Shaping a nanobody against ribosomal protein P2

How does a protein cover a patch of oily side chains when charged ones lie right beside it? That is the problem posed by this largely helical site on ribosomal protein P2 from Methylophilus, where methionines share a surface with lysines and a glutamate. Burying a methionine is generally favorable, while taking water away from a charge carries a cost that the binder has to repay.

The target sequence, which may be one domain of the protein, is: MGLFDSVAGAMMNKVMGDKGPLAKLAMELFQQYGGLPGILQTLKNGGLSQQVDSWVGKGANMNVNADQIGAALGSSVLAGIAAKLNMTTDELSDKIAEYLPDVVNQLTPNGVVENNPALIMSRLMGMLK

The starting nanobody is: EVQLVESGGGQVETGGSLRLSCQASGSFANAELMAWFRQRPGKEREFVATIFMDDGYTTYGSSVKGRFTISRDNAKSTVYLQMNSLKPEDTAVYYCYAFGDGRPSWGQGTQVTVSS

Structure prediction before any mutation:
Amino acid sequence: MGLFDSVAGAMMNKVMGDKGPLAKLAMELFQQYGGLPGILQTLKNGGLSQQVDSWVGKGANMNVNADQIGAALGSSVLAGIAAKLNMTTDELSDKIAEYLPDVVNQLTPNGVVENNPALIMSRLMGMLK
Amino acid sequence: EVQLVESGGGQVETGGSLRLSCQASGSFANAELMAWFRQRPGKEREFVATIFMDDGYTTYGSSVKGRFTISRDNAKSTVYLQMNSLKPEDTAVYYCYAFGDGRPSWGQGTQVTVSS
């Protein structure tokens, strides 16, 4: 951000896949589903308990796909978030499926699901920027 | 050590309005993200509103959406929280938060009291 004051620098960040939209996505999801615990419970209720447990646990993270994300989180809710972020619902679902396992794993050091939203925000911002 | 200074708290009647300010200095004058949190009596600190300082993108907690507006003035390194249609349950200490230079920082908090 501060390193790219020029127009050319700003355009390079957007072309090279800036992680800024992922931070905004995370904030939208936290607000919609009640923070990290709420997101994880919603995914479990949607049939992804094994996947969620693997992300919080010590072993390898199990994958999810965009269809599983859409079914668990609700396609109409995701469409609303996608519109606010100027992306398609498919793009949003793909990004969630791609990044969520690792983000959850890194937000749950020692396997603990933190319920302190300020701490989660600090961790999230540190890993995405 | 305090690099975020809140102001604008006070007492107001239900239905009233207040405007909080938070000025950032030092390492946080160019923060990437600023936010407001609040701590209601007997509760844990909770998220209120966020603003990304580069493009002004905002998010809001569900209990304040439509009533509160976060905004920024980058030239003054300041964010604001306009609080309208205030309710007794909005009574809390409101904290400014900033993330910059790879780390978070907090203000000391400002009391908002909404009387019935």

All structures and binding effects here are computed estimates, and only experiments could confirm them. Residues are numbered sequentially along each chain, without an antibody numbering scheme.

At the outset, the nanobody's CDR2 loop lies against target K24, M27 and E28, its CDR3 covers target M121, S122 and M125, and its CDR1 reaches target M125 and K129. Each candidate is made from, and compared with, the best design so far, which we call the parent.

We begin in CDR2, with D to G at position 55 and Y to W at position 57. Predicted binding is far weaker. In the parent, D55 forms a salt bridge with target K24, while Y57 hydrogen bonds to target E28 and rests on K24, K84 and L85. Removing the charge and the hydroxyl may be costly, but the candidate cannot be placed reliably enough to tell.

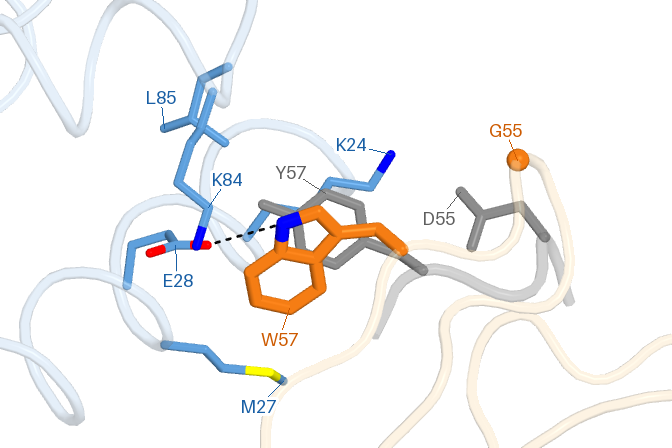
D to G at 55 and Y to W at 57 near target K24 and E28, with old side chains gray, new ones orange and target residues blue. Throughout, dashed lines are the polar contacts of just the one model drawn; the description keeps to bonds found in a majority of the models.

Next come E to Y at position 32 in CDR1 and G to N at position 102 in CDR3. This candidate is superior by the score. Where E32 lay against target K129, Y32 lies on target M125, and N102 picks up K129 from a position that had no steady contact. An aromatic ring suits a methionine neighbor, though either mutation could supply the gain. Both are carried forward.

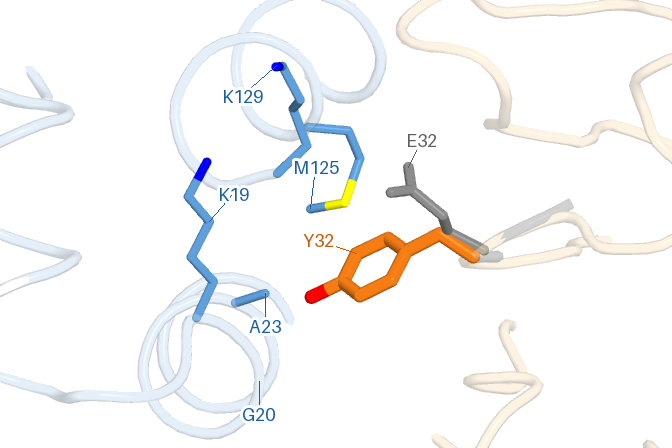
E to Y at 32, with target M125 and K129.

Within CDR3, we try Y to F at position 97 and P to D at position 104. The result is weaker predicted binding. F97 keeps its contact with target M121 but lacks the hydroxyl that bonded to target S122. D104 now hydrogen bonds to that serine, which the proline only touched, but the exchange apparently does not pay here.

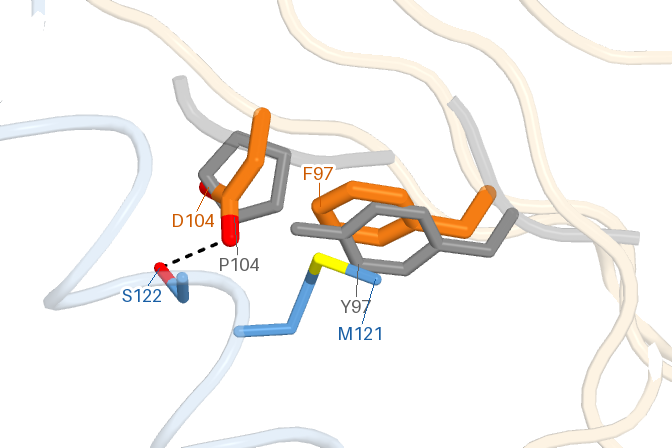
Y to F at 97 and P to D at 104, beside target M121 and S122.

Combining L to R at position 33 in CDR1 with T to S at position 59 in CDR2 makes predicted binding much weaker. The parent's L33 grazes target M121 and M125, and its T59 touches target E28. No dependable complex emerges, perhaps because a charge is unwelcome beside two methionines, perhaps because threonine's methyl group is missed.

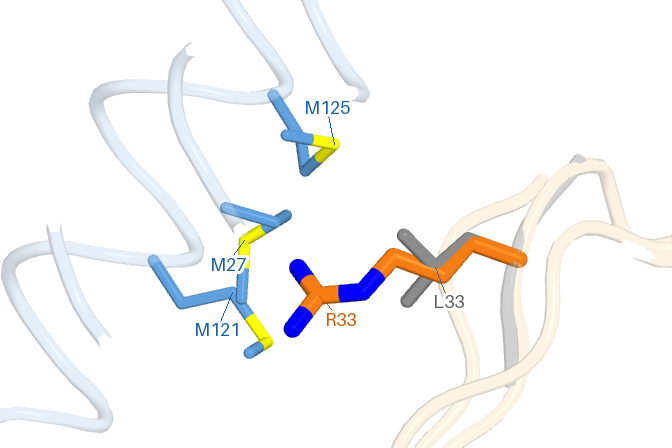
L to R at 33, overlaid on the parent's pose near target M27, M121 and M125.

Now take Y to M at position 57, G to A at position 100 and P to D at position 104. Predicted binding is stronger. The flexible M57 stays against target K24 and E28, giving up tyrosine's hydrogen bond and its contacts with target K84 and L85. In CDR3, A100 makes no steady contact, like the glycine before it, and D104 hydrogen bonds to target S122.

The surroundings adjust too. Binder Y32 bonds to the backbone of target G20, and binder D54 gains a salt bridge to target K24, while binder Y97 and G61 lose their hydrogen bonds. A second carboxylate at that lysine plausibly helps, but no single mutation can take the credit. All three pass into the new parent.

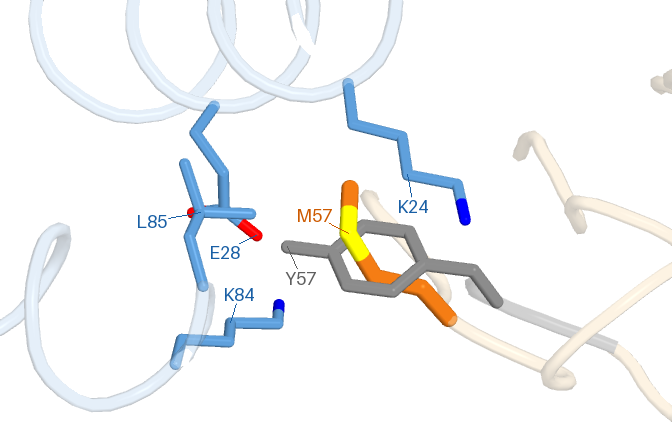
Y to M at 57, among target K24, E28, K84 and L85.

With D to N at position 55 and F to Y at position 99, the candidate is far inferior by the score. The nanobody sits differently on the target. Neutral N55 bonds to target Q31 in place of the salt bridge to K24. In CDR3, F99 covered target M125, L128 and K129, whereas Y99 touches target M121 and M125 and bonds to the G20 backbone. Small chemical changes can evidently move a whole modelled interface.

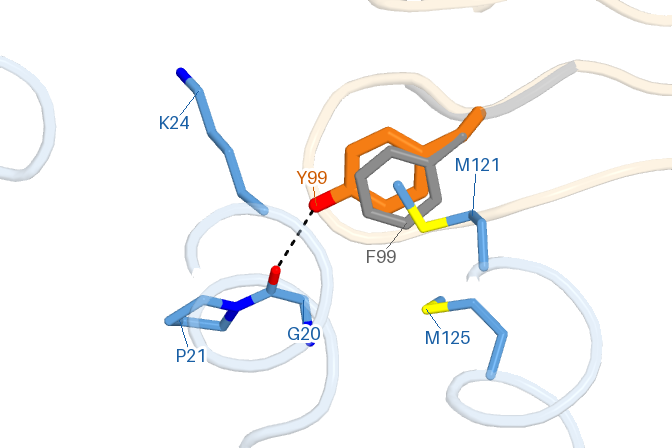
F to Y at 99, with the parent overlaid on the new pose near target G20, M121 and M125.

What about Y to E at position 32 with F to E at position 52? Predicted binding becomes far weaker. The parent's Y32 sits on target G20, and its F52, in CDR2, covers target A23, K24 and M27. The candidate has no reliable placement, and carboxylates are probably poor substitutes for rings on this largely nonpolar patch.

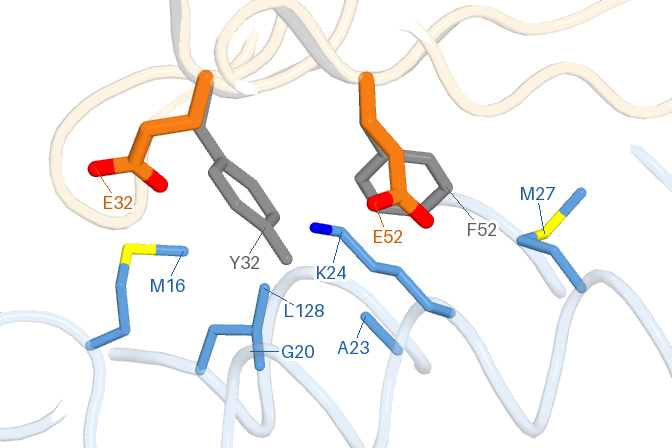
Y to E at 32 and F to E at 52, overlaid on the parent's pose near target G20, A23, K24 and M27.

Another candidate carries T to I at position 59, Y to F at position 97 and F to Y at position 99. By the score it is greatly inferior. I59 keeps threonine's target neighbors, M27, E28 and Q31. However, F97 loses target M125, and Y99 loses target L128 and K129. Thinner coverage of the target's C-terminal end may explain the decline.

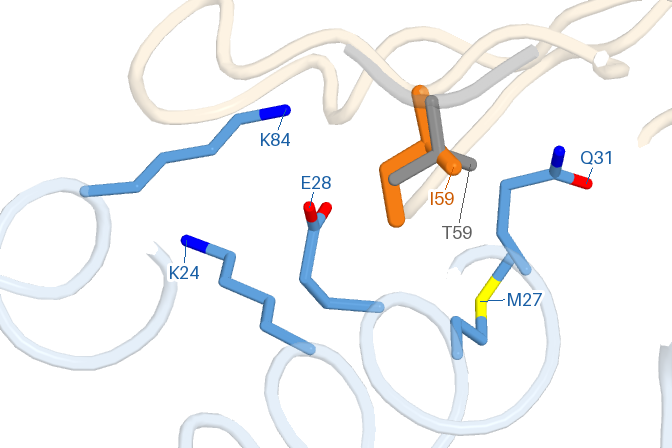
T to I at 59, facing target M27, E28 and Q31.

We then pair Y to R at position 97 with N to Q at position 102, and predicted binding is much weaker. The parent's Y97 lies on target M121 and M125, and its N102 has a backbone hydrogen bond with target K129. There is no trustworthy new structure, but a charge among those methionines is a likely liability.

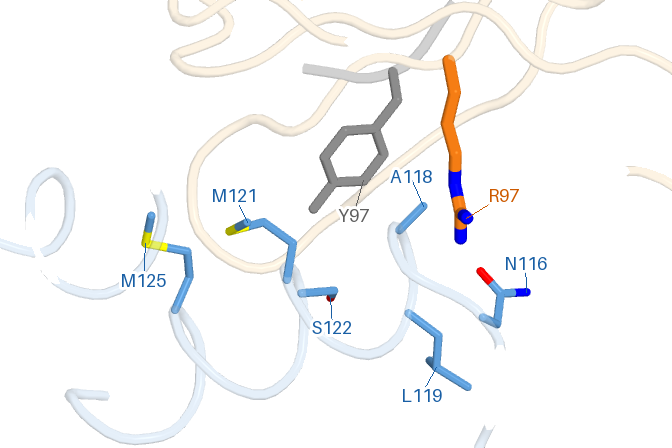
Y to R at 97, near target M121, S122 and M125.

Changing D to Y at position 54 and R to Y at position 103 leaves the candidate far inferior by the score. In the parent, D54 of CDR2 pairs with target K24, while R103 of CDR3 only brushes target K129. The lost salt bridge is the natural suspect, although the tyrosines cannot be located with confidence.

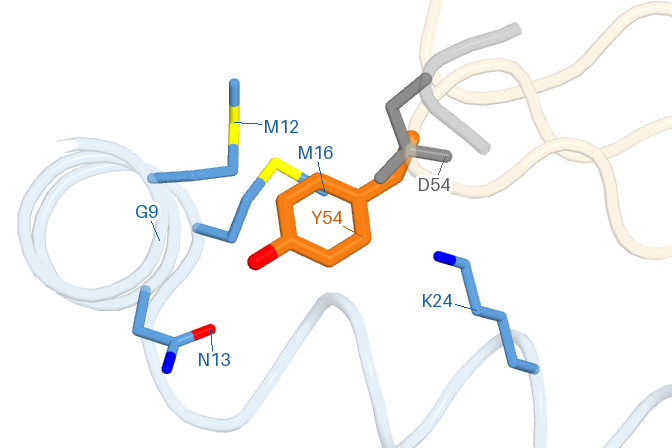
D to Y at 54, overlaid on the parent's pose near target M16 and K24.

Consider Y to F at position 32 and N to G at position 102. Predicted binding is essentially unchanged. F32 loses the hydrogen bond to target G20 but rests on G20 and A23, and G102 scarcely reaches target K129. The hydrogen bonds at these two positions therefore seem dispensable, unless the new packing offsets their loss. We keep the parent.

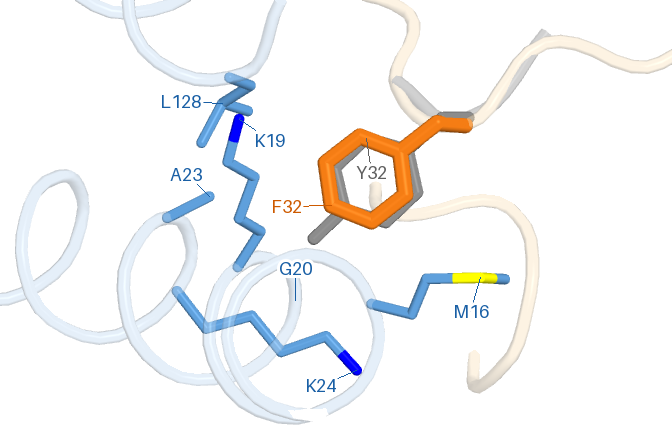
Y to F at 32, beside target G20 and A23.

Back in CDR2, M to R at position 57 and T to I at position 59 give far weaker predicted binding. The parent's M57 lies against target K24 and E28, with its T59 alongside on target M27, E28 and Q31. Arginine might pair with the glutamate but would also approach the lysine, and no clear arrangement emerges to settle the matter.

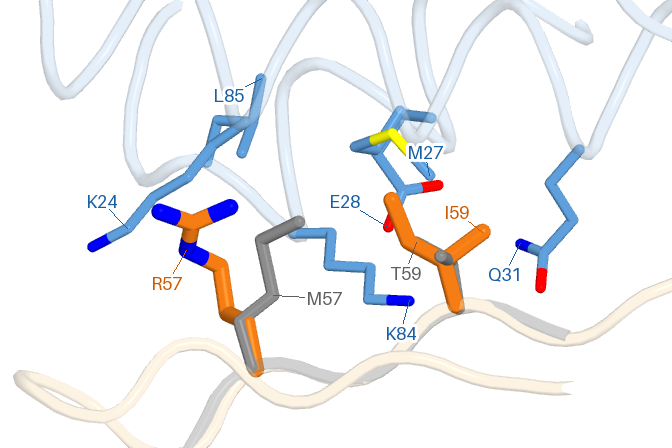
M to R at 57 and T to I at 59, overlaid on the parent's pose near target K24, E28 and Q31.

The next pair is D to Y at position 54 and Y to D at position 97. This is much inferior by the score. One mutation removes a salt bridge to target K24, and the other puts a charge where a ring covered target M121 and M125. Either could explain why no convincing complex forms in the model.

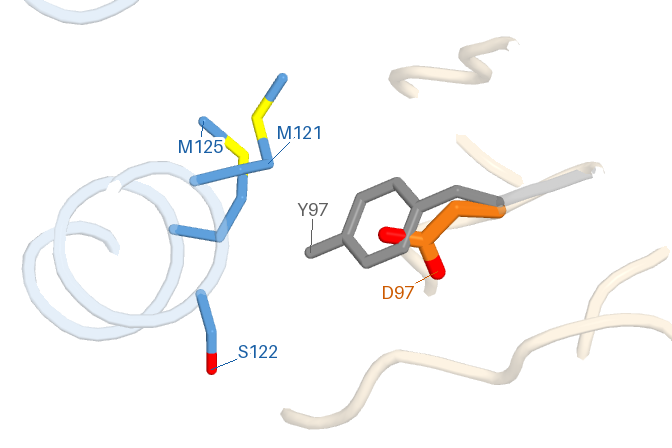
Y to D at 97, overlaid on the parent's pose near target M121 and M125.

Suppose we make F to L at position 52, M to L at position 57 and T to S at position 59. Predicted binding weakens sharply. The original side chains cover the target helix from A23 to Q31, and their replacements yield no reliable fit. Since each keeps its broad chemical character, size and shape probably matter here.

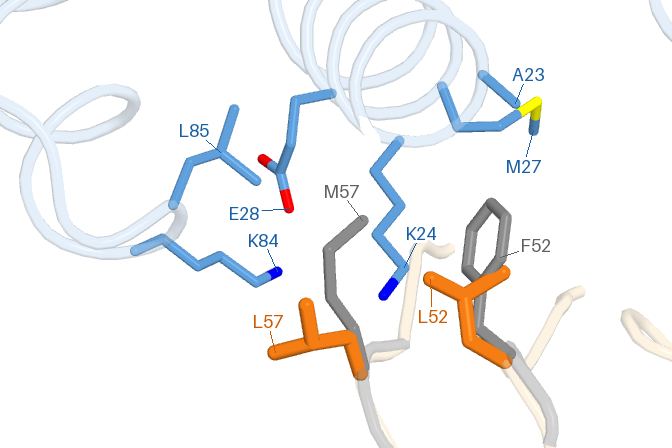
F to L at 52 and M to L at 57, overlaid on the parent's pose near target A23, K24, M27 and E28.

For D to Y at position 55 with M to Y at position 57, predicted binding is far weaker. Both parent residues contact target K24, and the new arrangement is uncertain. Tyrosine at 57 was compatible with earlier complexes, so suspicion leans toward trading the D55 salt bridge for a bulky ring.

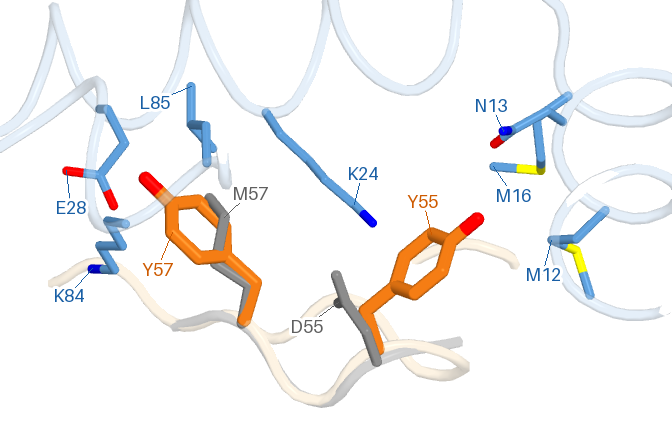
D to Y at 55 and M to Y at 57, overlaid on the parent's pose near target K24 and E28.

When M to Y at position 57 comes with F to Y at position 99, the candidate is inferior by the score. Y57 regains target K84, L85 and the hydrogen bond to E28. Y99 bonds to the backbone of target M125 but leaves L128, and binder Y32 loses its bond to target G20. New hydrogen bonds apparently need not outweigh what is disturbed elsewhere.

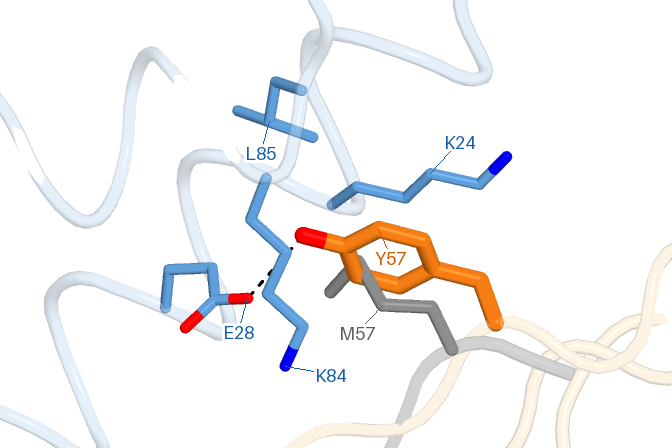
M to Y at 57, among target K24, E28, K84 and L85.

Now we combine Y to D at position 97 with N to G at position 102. Much weaker predicted binding follows. The parent's residues touch target M121, M125 and K129, while the candidate has no settled position. Glycine at 102 was tolerated alongside F32, which suggests that the trouble is aspartate facing the methionines.

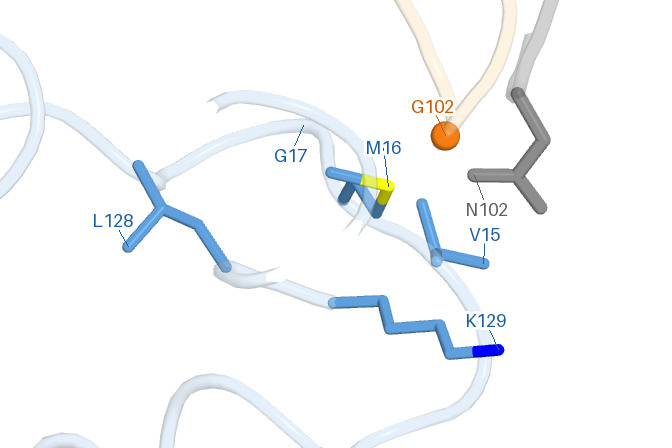
N to G at 102, near target L128 and K129.

With D to W at position 54 and Y to M at position 97, the candidate is far inferior by the score. Target K24 loses an acidic partner, and target M121 and M125 lose their aromatic cover. Nonpolar character at 97 does not rescue this pair, and without a dependable structure the contacts explain no more.

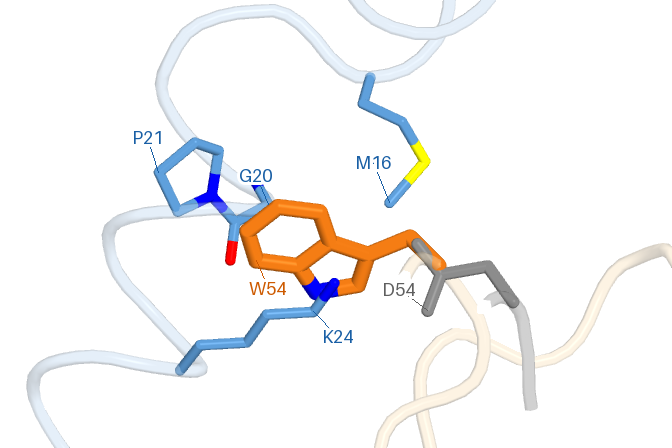
D to W at 54, overlaid on the parent's pose near target G20, P21 and K24.

The best design overall is thus the fifth candidate: EVQLVESGGGQVETGGSLRLSCQASGSFANAYLMAWFRQRPGKEREFVATIFMDDGMTTYGSSVKGRFTISRDNAKSTVYLQMNSLKPEDTAVYYCYAFADNRDSWGQGTQVTVSS

It carries E to Y at position 32, Y to M at 57, G to A at 100, G to N at 102 and P to D at 104. Its predicted binding is stronger than that of the starting nanobody, and its interface is modelled with moderate confidence.

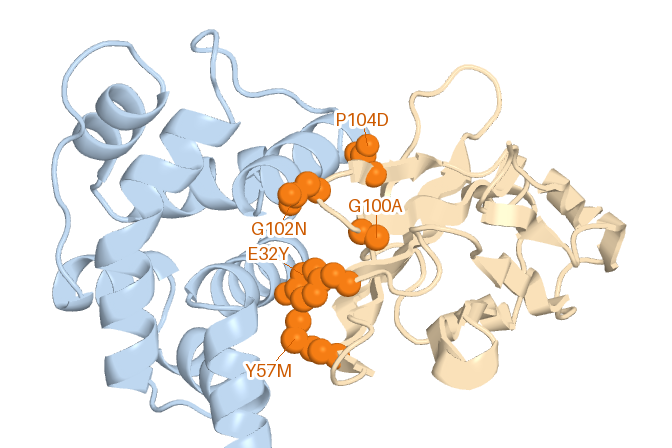
The final complex, with the target pale blue, the binder pale orange and side chains that differ from the start as orange spheres.

So what does this target want? The predictions favor aromatic cover for its nonpolar surface: binder F52 on target A23 and M27, binder Y97 on target M121 and M125, binder F99 on target M125 and L128, and tyrosine or phenylalanine at binder position 32 beside target G20. They also favor binder D54 and D55 as acidic partners for target K24, with binder M57 and T59 along the same helix. The nanobody's framework residues F37, F47 and W106 add packing that was never varied, while its position 102 looks more forgiving.

Because the mutations always came in groups, these preferences remain inferences. Within that limit, the predictions argue against placing charges on the methionine patch, removing either aspartate beside target K24, replacing binder Y97, or adding a hydroxyl to binder F99.